The target is small ribosomal subunit protein bS20 from unclassified Candidatus Dependentiae.

Target sequence: MANTKSAKKNIRKSEQRRLVNASRRTAVKTSIKKVNVALEAGATKEVAEQLLRTVSAELGRAKSKGTIHRNAAARRMSRLAKKVAGAYATK

Starting nanobody (VHH), numbered sequentially along the chain: QVQLVESGGGLVQAGGSLRLSCAASGRTSNLSAGGWFRQAPGKEREFVAAIILIIDYPYYADSVKGRFTISRDNAKNTVYLQMNSLKPEDTAVYYCAARGRSGKVTREEEYDYWGQGTQVTVSS

Backbone model:
Amino acid sequence: MANTKSAKKNIRKSEQRRLVNASRRTAVKTSIKKVNVALEAGATKEVAEQLLRTVSAELGRAKSKGTIHRNAAARRMSRLAKKVAGAYATK
Amino acid sequence: QVQLVESGGGLVQAGGSLRLSCAASGRTSNLSAGGWFRQAPGKEREFVAAIILIIDYPYYADSVKGRFTISRDNAKNTVYLQMNSLKPEDTAVYYCAARGRSGKVTREEEYDYWGQGTQVTVSS
């Protein structure tokens, strides 16, 4: 078996990273859910745009920490921004 | 399931204030909005106010804007309606409502759970 002290340290570090990444993924999902809830409920454009800025911040954080690839972050942000723009188009 | 209990109704003179409470119990974690509707005798039930829980965003009927304030206490699963500057026209049975689905918060058809109502009477 591996060195007991080194193995215990590596297990604790791996667990801590897993918890942080899960928390970061959850924050992204929650921020996106808030935008969609606001659109479905008929909230004002200003509220939806404020919530969208929060999504941008959470995706940026997840990207810079390696939780999500930059292309995936850009794709999610683009789809959501298009949805918000469409919801408040005059036509 | 979800059960809603209203309280705080009563008799008050015009210009007075009342605070209604709506306590939710049961499986409340899936609720998306809570709100208030009212029904005066001989009239259809009408929207008063609602709050979208996850974003803490209020909606009001035009007839109550500036006089009523909806709020909530997350720890108690309770929604409040502070009613100020009450008028005889506000006399009605007030119903608490809640829903777990999406849709316009002003439409009573979108609400899955209802309280039994509390009477509010505003005398002139």

All structures here are computed rather than measured, so every effect on binding is a prediction.

What happens when the nanobody's CDR2 loop receives I54V and I55P, with neither isoleucine yet having a reliable placement against the target?

The candidate scores below the starting design, which remains the baseline. It also lacks a dependable binding position, so contacts cannot explain the drop. Valine trims a hydrophobic side chain and proline restricts the backbone, but their effects cannot be separated.

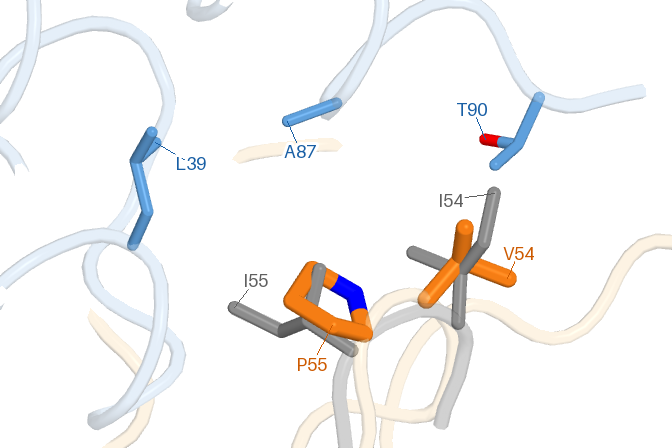
I54V and I55P with target L39, A87 and T90, the old binder overlaid on the new pose; old side chains are gray, new ones orange and target residues blue. Dashes in these pictures mark polar contacts in a single prediction; the discussion ignores those that don't recur across predictions.

How does G103S fare in CDR3, where the glycine likewise has no established contact?

Predicted affinity rises, and G103S enters the baseline. The nanobody now takes up a recognizable position on the target, with the serine just grazing target E40. So light a touch hardly accounts for the gain. Serine allows fewer backbone conformations than glycine, so it may help by steadying the loop.

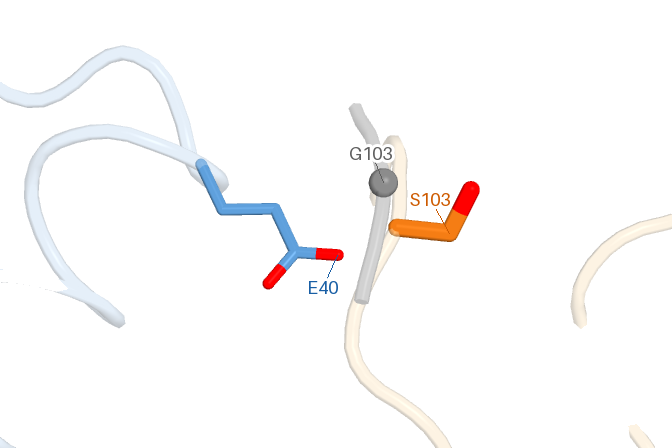
G103S beside target E40.

In this baseline, binder I55 rests against K34, V37 and A38 on a target helix. What does I55F do?

It is predicted to weaken binding greatly and is not kept. The model can no longer place the nanobody with confidence. Both side chains are hydrophobic, so shape is the likely issue: a broad, rigid ring may not fit where branched isoleucine does.

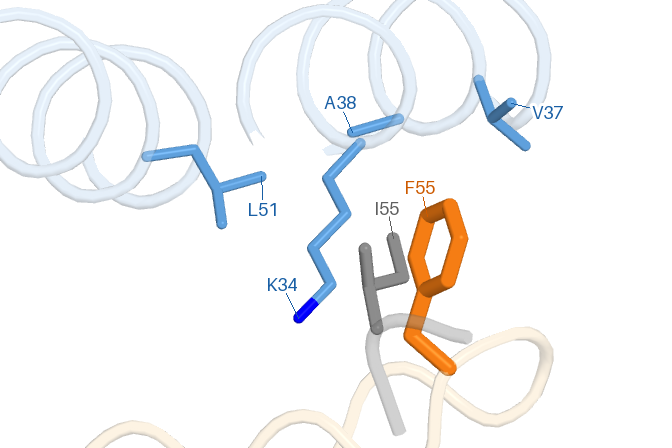
I55F with target K34, V37, A38 and L51.

Binder I54 lies against target K33, K34 and V37, while binder Y57 touches target A43 and V47 and hydrogen-bonds to the backbone of T44. What comes of combining I54L and Y57E?

The candidate scores far below the baseline, and both replacements are dropped. No reliable pose remains. Leucine moves the side chain's branch point, and glutamate brings a charge to a largely nonpolar patch. The charge is a plausible liability, but neither change is isolated here.

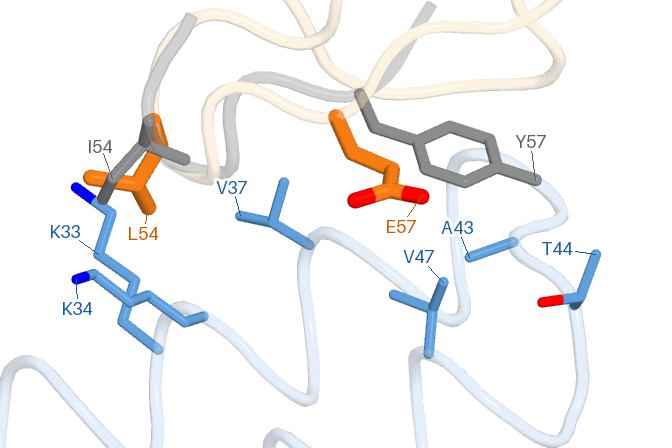
I54L and Y57E with target K33, K34, V37, A43, T44 and V47.

Back in CDR3, binder S102 sits against target E40. What is the effect of S102V?

This replacement is expected to enhance affinity, and it joins G103S in the baseline. Valine keeps the contact with E40 and also reaches target V37 and A41. Its methyl groups probably suit these nonpolar neighbors better than a hydroxyl does, and even glutamate offers a short hydrocarbon stem to lean on.

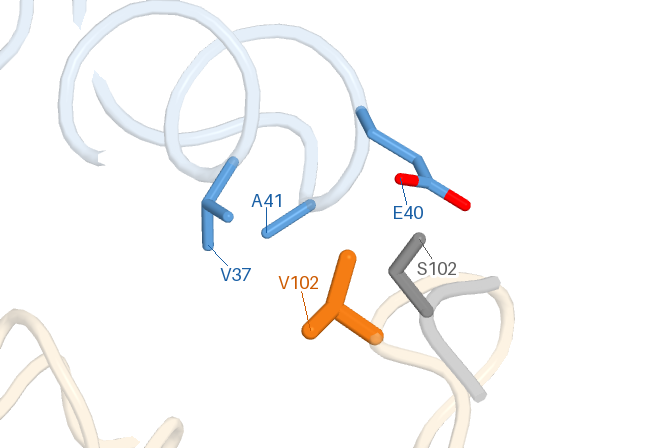
S102V with target V37, E40 and A41.

What about I54F, at the binder position that meets target K33, K34 and V37?

Predicted affinity falls sharply, so the baseline keeps isoleucine. Phenylalanine retains those neighbors and extends to target T30, which means lost contacts do not explain the result. The larger ring may be hard to accommodate with the rest of CDR2 as it stands. Touching more of the target does not guarantee a better fit.

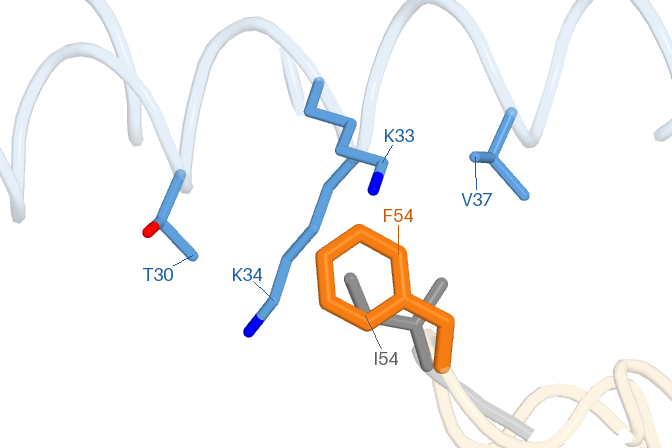
I54F with target T30, K33, K34 and V37.

Binder Y57 still contacts target A43 and V47 and hydrogen-bonds to the T44 backbone. How does Y57F, which removes only the hydroxyl, compare?

It scores below the baseline and is set aside. The ring lies against A43, T44 and V47, but the hydrogen bond is gone. This suggests that when an aromatic ring occupies the site, a hydroxyl helps anchor it to the target's loop.

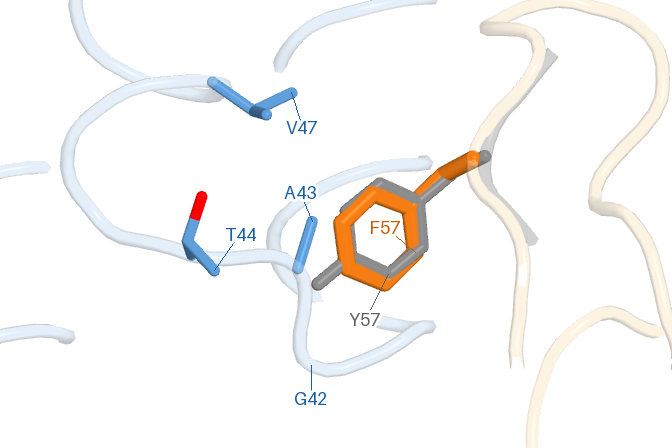
Y57F with target G42, A43, T44 and V47.

And Y57Q, which puts a flexible amide in place of that same ring and its bond to target T44?

A large loss of affinity is predicted, and tyrosine stays. The candidate has no well-defined position on the target. Glutamine can form hydrogen bonds in principle, but a long polar side chain probably makes a poor partner for A43 and V47, in keeping with the earlier candidate that carried glutamate.

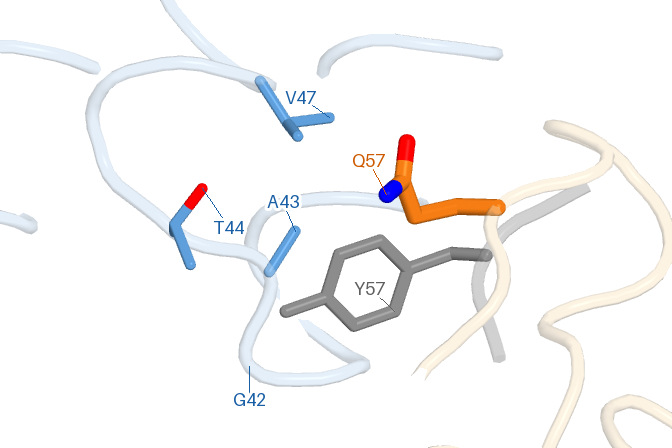
Y57Q with target G42, A43, T44 and V47.

Nearby, binder Y59 hydrogen-bonds to the backbone of target A41. What follows from Y59F?

The replacement is expected to reduce affinity, leaving the baseline unchanged. Phenylalanine settles against target A41 and G42 without the hydrogen bond, and binder I55 loses touch with target V37. In this arrangement the hydroxyl probably helps position CDR2 at the end of the helix, where backbone carbonyls are often free to accept a bond.

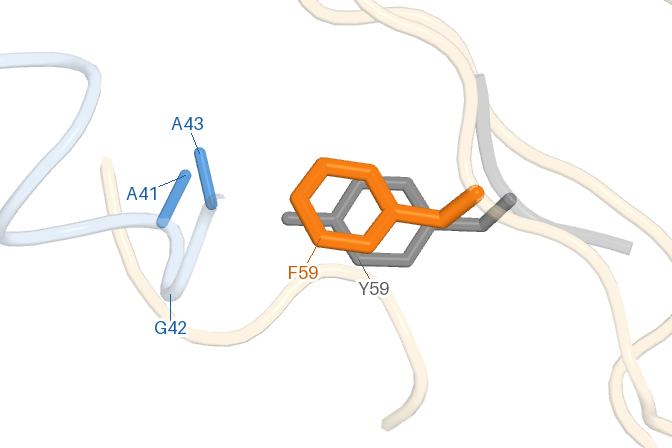
Y59F with target A41, G42 and A43.

With valine now at binder position 102, what does S103G do, given that the serine only brushes target E40?

Going back to glycine is predicted to weaken binding substantially, so serine is retained. Glycine makes faint contact with E40 and A41, while binder V102 loses target A41 and binder I55 loses target V37. These changes elsewhere support the idea that serine shapes the loop and helps hold its neighbors in place.

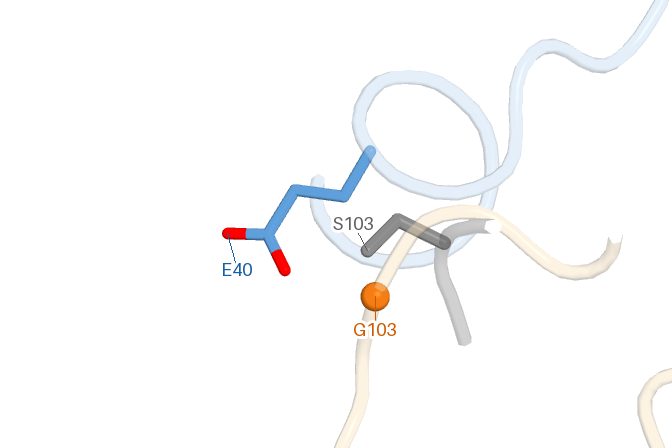
S103G beside target E40.

Binder I54 contacts target K33, K34 and V37, and binder Y57 contacts A43 and V47 while bonding to the T44 backbone. How do I54F and Y57A perform together?

The pair scores above the baseline, and both replacements are carried forward. F54 meets K33, K34 and V37, while A57 touches only V47 and gives up the hydrogen bond. The surrounding residues adjust: binder I52 gains target A43, binder Y59 trades its bond to A41 for contact with G42 and A43, and binder I55 loses V37.

Since I54F alone scored far lower, its effect evidently depends on position 57. Removing the bulky tyrosine may let CDR2 shift enough to seat the new ring along the hydrocarbon stems of the lysines. Y57A is not tested alone, so the credit belongs to the pair.

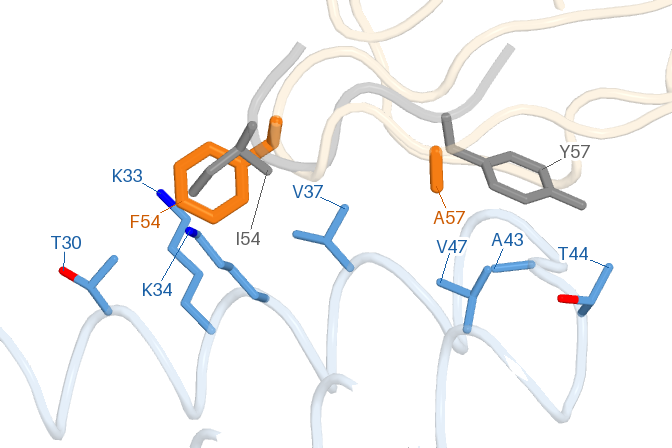
I54F and Y57A with target T30, K33, K34, V37, A43, T44 and V47.

In CDR3, binder V105 forms a backbone-to-backbone hydrogen bond with target A41. What results from V105I?

Predicted affinity drops steeply, and valine stays. The backbone bond survives, but binder A57 loses its contact with target V47. The extra carbon may nudge the neighboring loop or tilt the nanobody, although the contacts only partly explain so large an effect.

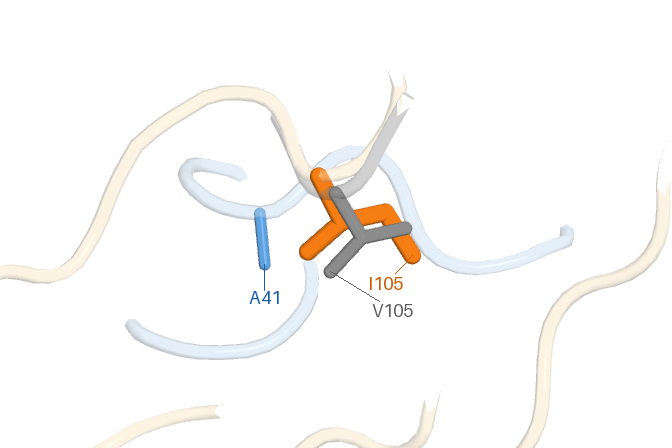
V105I beside target A41.

Binder P58 has no persistent contact with the target. How does P58T turn out?

It scores far below the baseline and is discarded. The nanobody's placement becomes uncertain. Proline lies between the contact residues A57 and Y59, and its constrained backbone probably helps orient them in a way that threonine cannot.

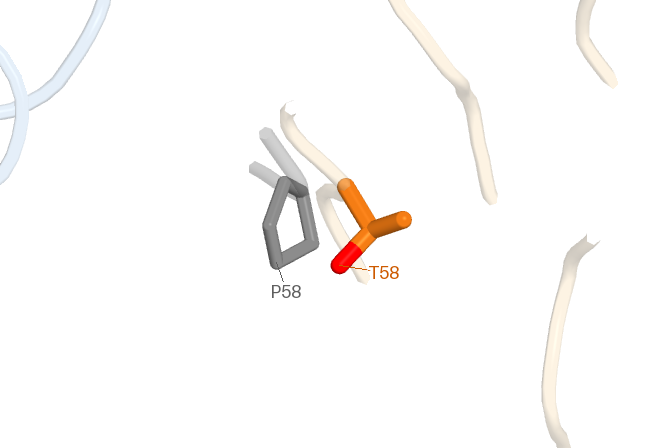
P58T, with no target residue near enough to be drawn.

Binder I52 now lies against target A41 and A43, and binder I55 against K34, A38 and L51. What do I52T and I55V do in combination?

They are expected to reduce affinity greatly, so both isoleucines remain. The model finds no convincing pose. Threonine brings a hydroxyl toward the alanines, and valine shortens the reach toward L51. Either could undermine the hydrophobic fit, and this candidate cannot tell them apart.

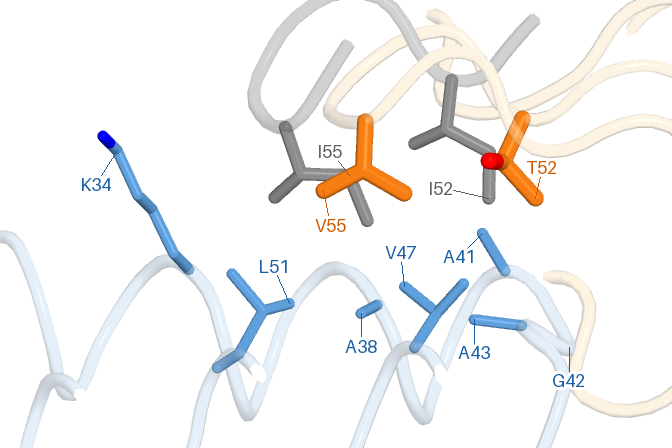
I52T and I55V with target K34, A38, A41, G42, A43, V47 and L51.

What if F54W and V105Y are made together, where binder F54 covers target K33, K34 and V37 and binder V105 bonds to A41 through its backbone?

The candidate is predicted to weaken binding severely, and neither replacement is kept. Here too the binding position is unresolved. Both side chains grow, so crowding is a reasonable guess. That would agree with the result for V105I, but it leaves tryptophan's own effect unknown.

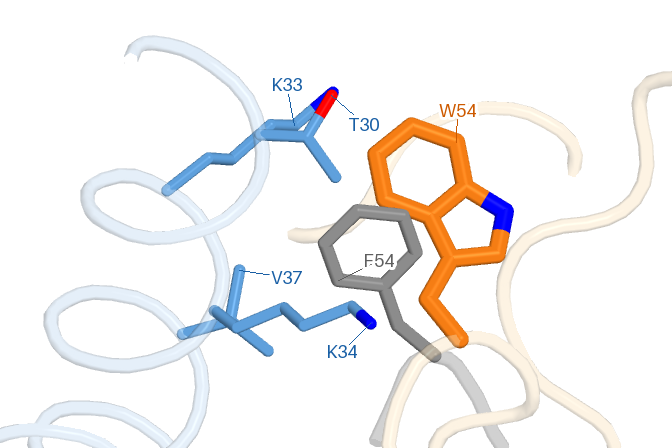
F54W with target T30, K33, K34 and V37.

Binder R101 makes no lasting target contact, and binder K104 has a backbone-to-backbone hydrogen bond with target E40. How do R101K and K104R compare with the baseline?

Predicted affinity is essentially unchanged, and the baseline stands. K101 has no lasting contact either, and R104 keeps the bond to E40. The swaps are probably tolerated because both preserve positive charge and the bond uses main-chain atoms.

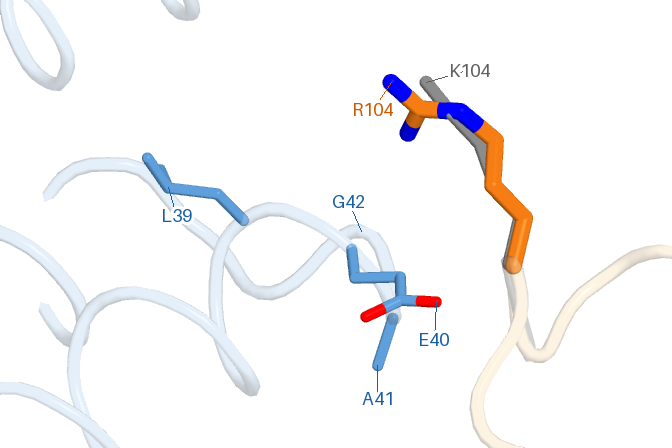
K104R with target L39, E40, A41 and G42.

The best design overall carries I54F, Y57A, S102V and G103S. It scores far above the starting nanobody, and its predicted interface is moderately confident.

Final sequence: QVQLVESGGGLVQAGGSLRLSCAASGRTSNLSAGGWFRQAPGKEREFVAAIILFIDAPYYADSVKGRFTISRDNAKNTVYLQMNSLKPEDTAVYYCAARGRVSKVTREEEYDYWGQGTQVTVSS

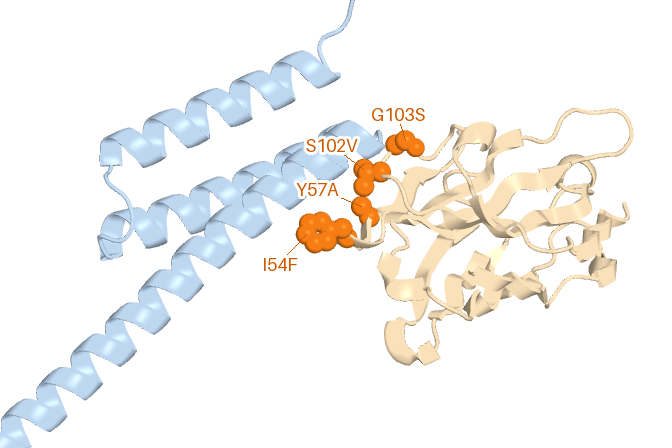
The whole final complex, with the target pale blue, the binder pale orange and side chains that differ from the start as orange spheres.

What, then, does this target want from a binder?

The predictions favor a closely fitted, mostly hydrophobic CDR2 against the target's helices and the loop between them. Binder I52 meets target A41 and A43, F54 covers K33, K34 and V37, and I55 reaches K34, A38 and L51. Phenylalanine at 54 is favored when paired with a small alanine at 57, next to target V47. Tyrosine at 59 lies along target G42, A43 and T44, probably oriented by proline at 58.

In CDR3, they favor a compact nonpolar valine at 102 against target E40 and A41, with serine at 103 as a likely support for the loop. The backbones of binder residues 104 and 105 hydrogen-bond to E40 and A41, respectively. Lysine and arginine both appear acceptable at 104, while valine is preferred at 105.

The predictions argue against glycine at 103, a ring at 55, long polar side chains at 57, replacing the proline at 58 and adding bulk at 105. They also disfavor stripping the hydroxyl from either contacting CDR2 tyrosine as a lone change. Positions 54 and 57 are best chosen together, because the same ring at 54 scores very differently depending on the residue at 57.